User: The target is phosphoglycerate kinase from Xanthomonadaceae.

Target sequence: MGLDMYAGKTRKSTVDETAVPIFYWRKHPDLHGWMFDLAKSRLGINEMRCFNKRPVFLTGGDLDRLEEAVRNGRLPKTEGYFFGESRLEEIDHDLAFIAGARHLMRDGWNVFYDSWF

Starting nanobody: QVQLQESGGGLVQPGGSLRLSCAASGFIHGFLVMNWVRQAPGEGREWVSSIFVGPGSVYYADSVKGRFTIARDNVKNTLYLLMDSLKSDDTAVYYCARSPFILETLIGFSNSWGQGTQVTVSS

Predicted starting complex, target first:
């Protein structure tokens, strides 16, 4: 029980059974909140409950802004039932995701974030 | 400091089976994927299989699907590769690796490799 978080890759513009999970976080709510803010502006998802199991695709520009937020400690403080708390140890993990996602995008993959809570 | 130790390689005939093991010691936060990668002489490293430690999801290269099985023992902190129906093309040094990603196209992102174990498939 709790916040499970994934990144995945696909060649398609939507997520279906051919999508491949590539990265995993657990109970990192401040990253989840950053992704929710992206989903609000890009997909019109305005309630956290509606974000559950709703993938959001990332662009290179999104990754640039995410990297700035991670390096500068500016991920939004985010709370939720059983979300836990984000830890400083996640910074290197988040930066590794960003680097890998950029590499995949250069290889023609689309990269998305998804979650289960 | 994490160390990875592969074992279980050997000489087998075509159609044979082997089980490779990878004992892991230590801890790396955020490195939640365990991988098998192989390298034949004079070739680059080829991704074989991966498992996500948390959800336990498994993935295979097309060349090994249906013949190889990846598994992990959480209690022993040991990764396995069960290889069946071996072919000469499977001859390689097999490495295990820990990483934040599936190493399919991201082999350069692992910073933790074992020494490798030789598998030779020959009549």
């Amino acid at each position: 029980m709790g916040l499970d978080m994934y990144a995945g890759k696909t060649r398609k513009s939507t997520v279906d059974e051919t999508a491949v999970p590539i990265f995993y976080w657990r109970k990192h709510p401040d990253l989840h909140g950053w992704m929710f803010d992206l989903a609000k502006s890009r997909l019109g998802i305005n309630e956290m409950r509606c974000f559950n199991k709703r993938p959001v695709f990332l662009t290179g520009g999104d990754l640039d802004r995410l990297e700035e937020a991670v390096r500068n400690g500016r991920l939004p403080k985010t709370e939720g039932y059983f979300f836990g708390e984000s830890r400083l140890e996640e910074i290197d993990h988040d930066l590794a995701f960003i680097a890998g996602a950029r590499h995949l995008m250069r290889d023609g993959w689309n990269v998305f974030y998804d979650s289960w809570f | 400091q994490v160390q990875l130790q592969e074992s279980g390689g050997g000489l087998v005939q075509p159609g044979g089976s082997l089980r490779l093991s990878c004992a892991a010691s230590g801890f790396i936060h955020g490195f939640l994927v365990m991988n098998w990668v192989r390298q034949a002489p004079g070739e680059g490293r080829e991704w074989v299989s991966s498992i996500f430690v948390g959800p336990g999801s498994v993935y295979y290269a097309d060349s090994v699907k249906g013949r190889f099985t990846i598994a992990r023992d959480n209690v022993k902190n040991t990764l396995y590769l069960l290889m069946d129906s071996l072919k000469s093309d499977d001859t390689a040094v097999y490495y295990c690796a820990r990483s934040p990603f599936i190493l399919e196209t991201l082999i350069g992102f692992s910073n933790s490799w074992g020494q490798g174990t030789q598998v030779t498939v020959s009549s």

All structures and binding effects here are computed predictions, not measurements.

Numbering each chain sequentially, the first design makes binder mutations F31T, T105D and F109M. Beforehand, Phe31 in CDR1 has no steady contact. In CDR3, Thr105 grazes target Lys9, His103 and Leu104, and Phe109 rests on target Ala99, Gly100 and His103. What happens?

Model: Predicted binding is much stronger, making this the incumbent. Asp105 forms a salt bridge with target Lys9 and meets target Trp109, Thr31 brushes target His93, and Met109 keeps the old ring's partners. The charge pair plausibly helps, though the mutations act together.

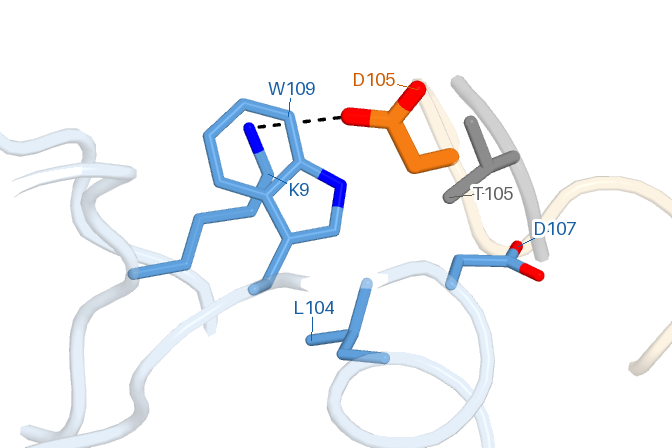
T105D beside target Lys9 and Trp109, with the old side chain gray, the new one orange and target residues blue. Throughout, dashed lines are the polar contacts of just the one model drawn; only those that persist from model to model count as bonds in the text.

User: What about M109F alone, where Met109 lies against target Ala99, Gly100 and His103?

Model: The predicted effect is negative, so Met109 stays. Phenylalanine touches the same helical patch, while binder Asp105 loses packing against target Lys9. Other contacts are gained, leaving the cause unclear.

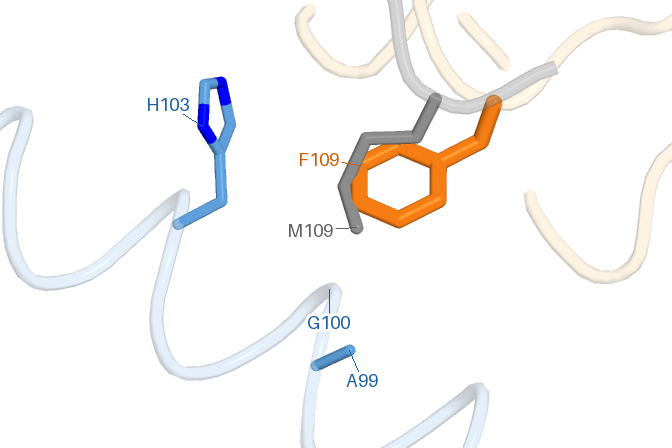
M109F beside target Ala99, Gly100 and His103.

User: Binder Thr31 only skims target His93. How does T31H fare?

Model: It is predicted to be advantageous and joins the incumbent. His31 lies against target Tyr24 and His93, probably because its ring reaches farther than threonine.

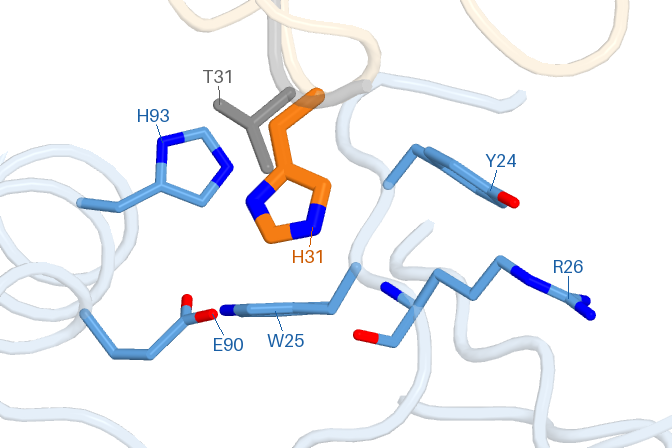
T31H near target Tyr24, Glu90 and His93.

User: And L32S with M109F? Leu32 in CDR1 has no lasting contact, and Met109 covers target Ala99, Gly100 and His103.

Model: This design is superior by the score, and both mutations carry forward. Neither position changes partners, but binder His29 gains a hydrogen bond to target Glu89, and binder Phe101 adds target Ile22 and Phe97. Since M109F alone is unfavorable in the earlier background, Ser32 or His31 may help the loops settle differently.

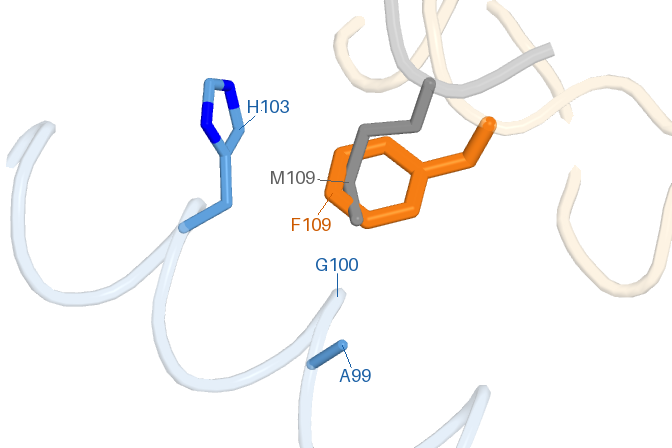
M109F with target Ala99, Gly100 and His103.

User: What of Y59F, D105I and L106G? Tyr59 in CDR2 touches target Pro21, Asp105 engages target Lys9 and Trp109, and Leu106 meets target Gly100, His103 and Leu104.

Model: Predicted binding is far weaker, and the incumbent stands. No reliable pose emerges. Losing the charge pair or leucine's nonpolar bulk could matter, but no single mutation can be blamed.

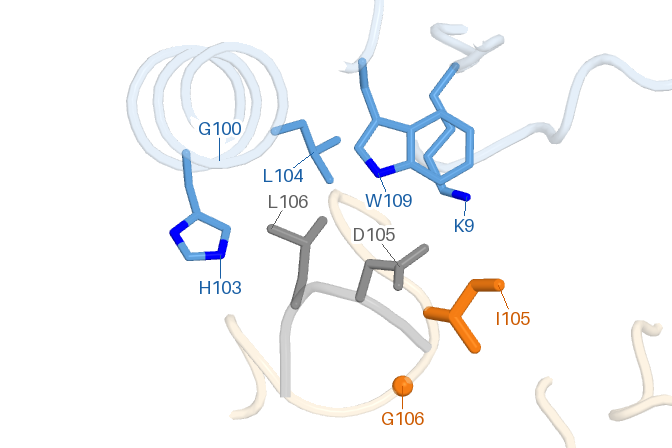
D105I and L106G overlaid on the earlier design's pose, near target Lys9, His103 and Leu104.

User: How about H29S, P100S and D105G? His29 hydrogen-bonds to target Glu89, Pro100 in CDR3 sits on target Phe23 and Ala96, and Asp105 pairs with target Lys9.

Model: The combination is predicted to be very damaging and is dropped. Ser29 has no stable partner, Ser100 keeps only target Phe23, and Gly105 trades the salt bridge for a backbone hydrogen bond to target His103. Removing proline and adding glycine may also loosen CDR3.

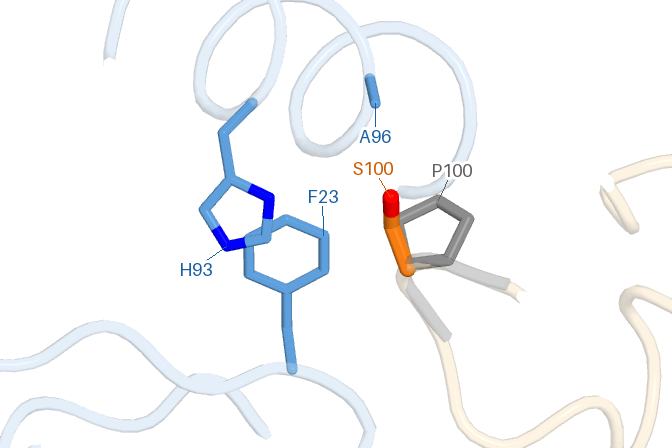
P100S near target Phe23, His93 and Ala96.

User: Ile102 in CDR3 shares a backbone hydrogen bond with target Ile22. What does I102D do?

Model: The predicted effect is strongly negative, so Ile102 remains. The pose is uncertain, but a carboxylate may be costly to bury beside this nonpolar stretch of strand.

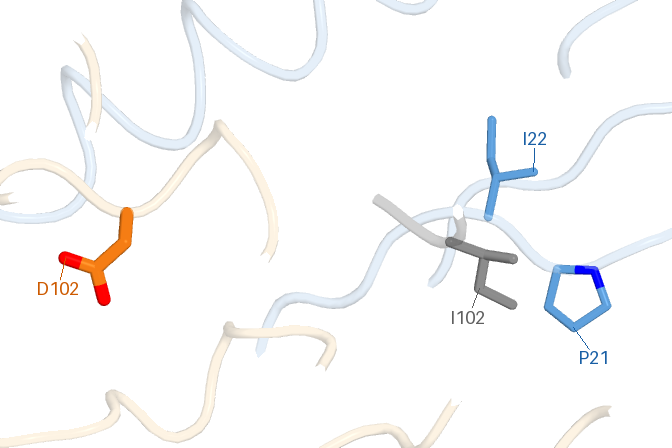
I102D overlaid on the earlier design's pose, beside target Pro21 and Ile22.

User: And I102F, at that same backbone contact?

Model: It is far inferior by the score and is not kept. Phe102 preserves the hydrogen bond and contacts target Val20, Pro21 and Ile22, yet binder His29, Phe101 and Asp105 each lose an interaction. The larger ring may push the binder out of position.

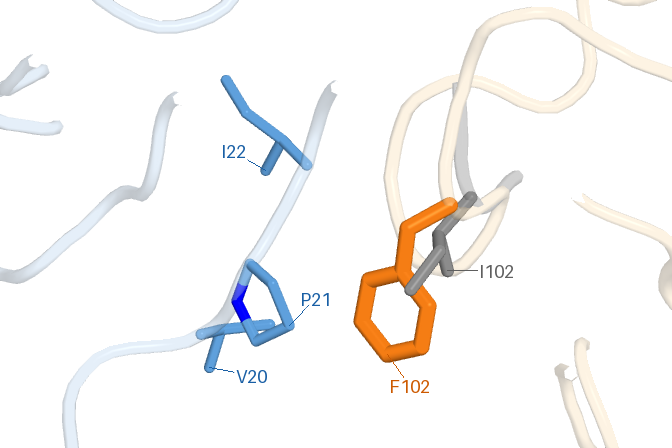
I102F against target Val20, Pro21 and Ile22.

User: Phe52 in CDR2 lies along target Ile22, Phe23 and Tyr24. What follows from F52P?

Model: Predicted binding is much weaker, so Phe52 stays. The binder cannot be placed with confidence. Proline removes the aromatic surface covering the strand and may distort CDR2.

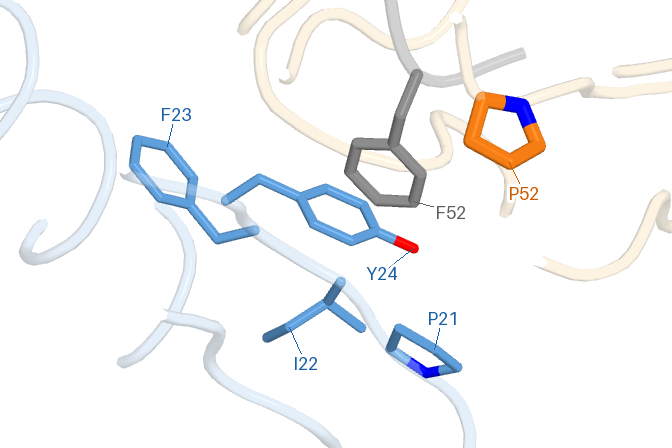
F52P near target Ile22, Phe23 and Tyr24.

User: What about Y59W, F101M and D105V? Tyr59 touches target Pro21, and Asp105 engages target Lys9 and Trp109. Phe101 in CDR3 sits between target strand residues Ile22 and Phe23 and helix residues Ala96, Phe97 and Gly100.

Model: Together they are predicted to be highly damaging, and the incumbent holds. Trp59 keeps target Pro21, Met101 loses target Ala96, and Val105 meets target Leu104 with no salt bridge. Binder His29, Leu106 and Phe109 also lose contacts, so the cost may be spread out.

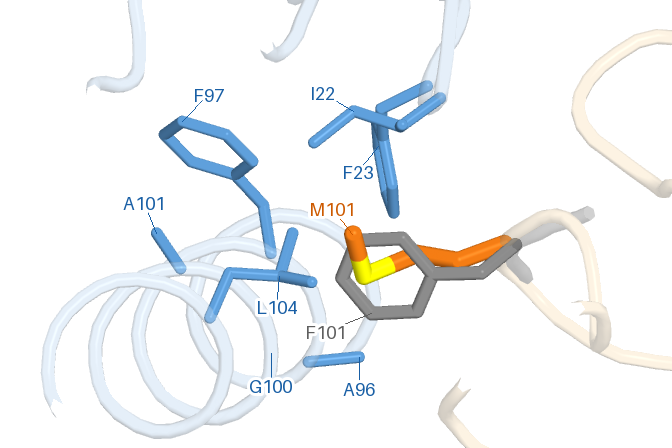
F101M among target Ile22, Phe23, Ala96 and Phe97.

User: Binder His31 now hydrogen-bonds to target Glu90 and leans on target His93. How does H31R compare?

Model: It is predicted to be tolerated, with essentially no change, so His31 stays. Arg31 keeps target His93 and forms salt bridges with target Glu89 and Glu90, while binder His29 loses its hydrogen bond. These effects may cancel.

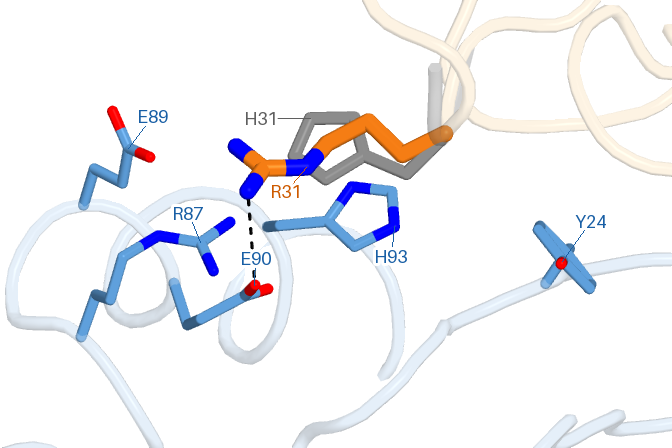
H31R near target Glu89, Glu90 and His93.

User: Gly54 in CDR2 just brushes target Tyr24. What does G54P bring?

Model: The design is far inferior by the score and is set aside. Pro54 and binder His31 both settle against target Tyr24, but CDR1 loses its hydrogen bonds to target Glu89 and Glu90, and binder Phe101 leaves target Phe97. A stiffer CDR2 may shift the binder.

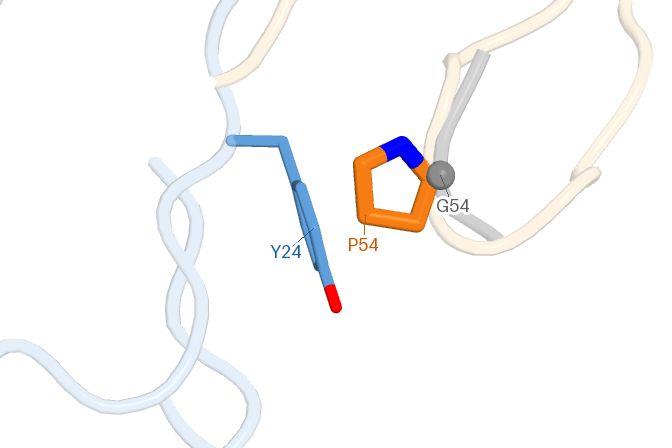
G54P beside target Tyr24.

User: And F101L alone, where the ring spans the target's strand and helix?

Model: Predicted binding is far weaker, so Phe101 is retained. Leu101 reaches only target Phe23. Hydrophobicity alone seems insufficient without the ring's size and shape.

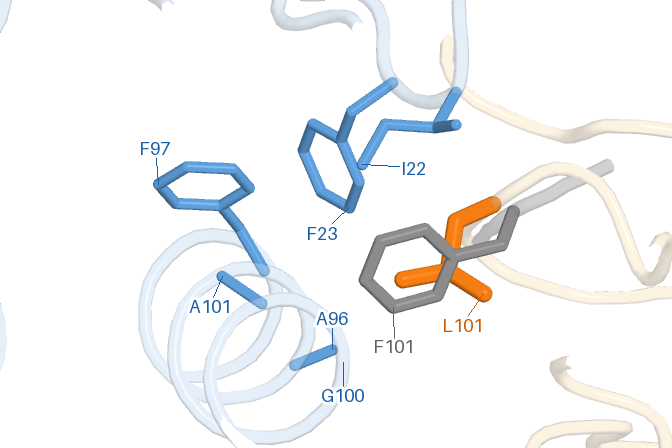
F101L among target Phe23, Ala96, Phe97 and Gly100.

User: How do F52T, Y59F and F109V fare? Phe52 covers target Ile22 through Tyr24, Tyr59 meets target Pro21, and Phe109 rests on target Ala99, Gly100 and His103.

Model: The predicted effect is strongly negative, and none carries forward. There is no dependable pose to interpret, though replacing two rings with small branched side chains probably sacrifices packing on both strand and helix.

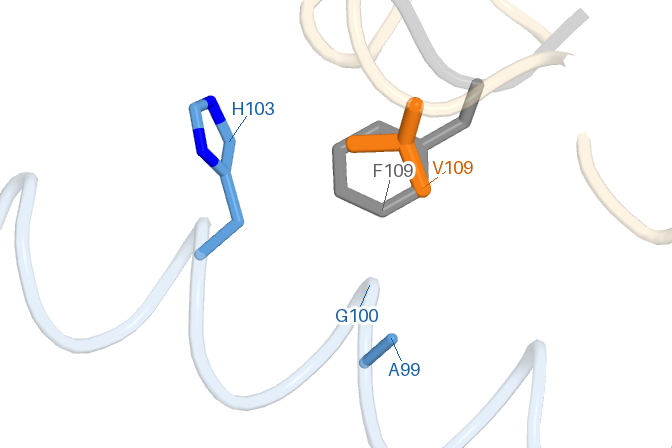
F109V beside target Ala99, Gly100 and His103.

User: What about H31L, given the histidine's contacts with target Glu90 and His93?

Model: Predicted binding is weaker, leaving the incumbent in place. Leu31 contacts target Tyr24, Trp25 and His93, but CDR1's hydrogen bonds to both glutamates disappear. Added packing apparently does not repay the polar losses.

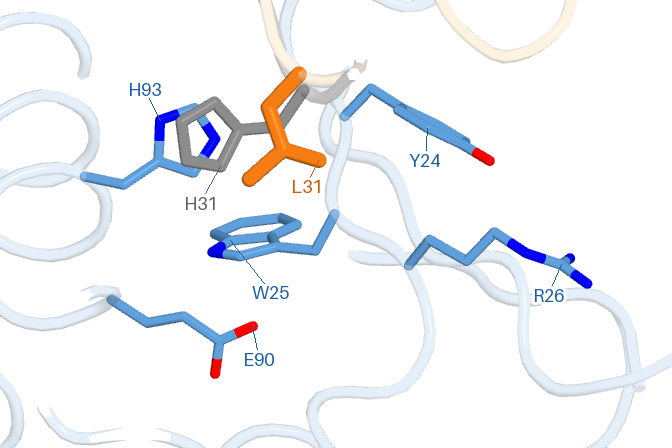
H31L near target Tyr24, Trp25, Glu90 and His93.

User: Binder Pro100 touches target Phe23 and Ala96. What happens with P100H?

Model: The predicted effect is about neutral, and Pro100 stays. His100 keeps both partners and adds packing and a hydrogen bond with target His93, perhaps offsetting the loss of proline's rigidity.

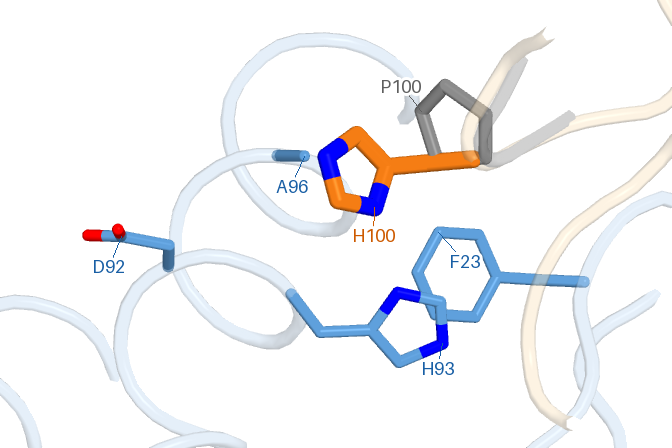
P100H near target Phe23, His93 and Ala96.

User: And L106Y, where leucine lies against target Gly100, His103 and Leu104?

Model: It is predicted to be damaging, so Leu106 remains. Tyr106 keeps only target His103, and binder Glu104 loses its salt bridge to target Lys9. The longer ring probably fits the helix poorly and displaces CDR3.

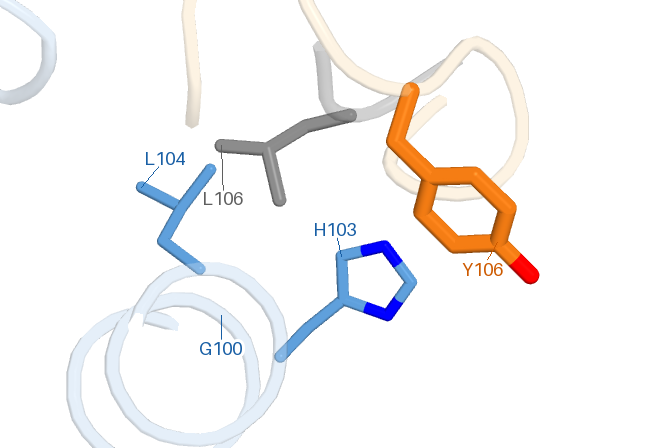
L106Y beside target Gly100, His103 and Leu104.

User: Which design is best overall, and what does this target want?

Model: The predictions favor the design carrying F31H, L32S and T105D, with much stronger computed binding than the start.

Its sequence: QVQLQESGGGLVQPGGSLRLSCAASGFIHGHSVMNWVRQAPGEGREWVSSIFVGPGSVYYADSVKGRFTIARDNVKNTLYLLMDSLKSDDTAVYYCARSPFILEDLIGFSNSWGQGTQVTVSS

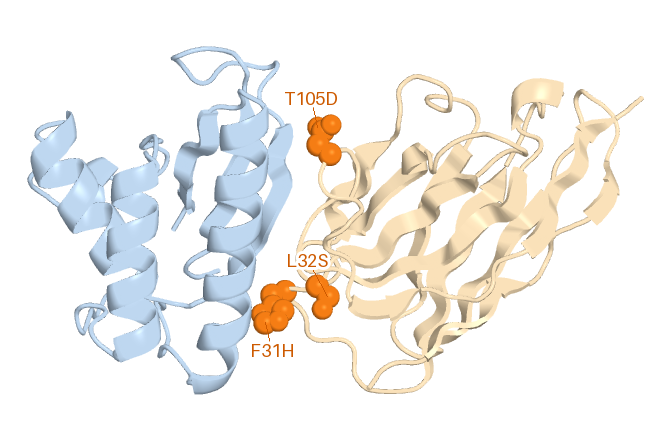
The whole complex, with the target pale blue, the binder pale orange and side chains that differ from the start as orange spheres.

Along the target's Pro21 to Tyr24 strand, the predictions favor binder Phe52 and backbone pairing through Ile102, with Pro55 and Tyr59 adding contacts. Aromatic Phe101 links that strand to the target helix, where nonpolar binder Leu106 and Phe109 also rest. Acidic binder Glu104 and Asp105 suit target Lys9, while binder His29 and His31 supply hydrogen bonds to target Glu89 and Glu90.

On the binder, arginine at 31 and histidine at 100 appear acceptable. The predictions disfavor proline at 52 or 54, leucine at 31 or 101, aspartate or phenylalanine at 102, and tyrosine at 106. Designs that give up Asp105 also fare much worse, though each carries other mutations too.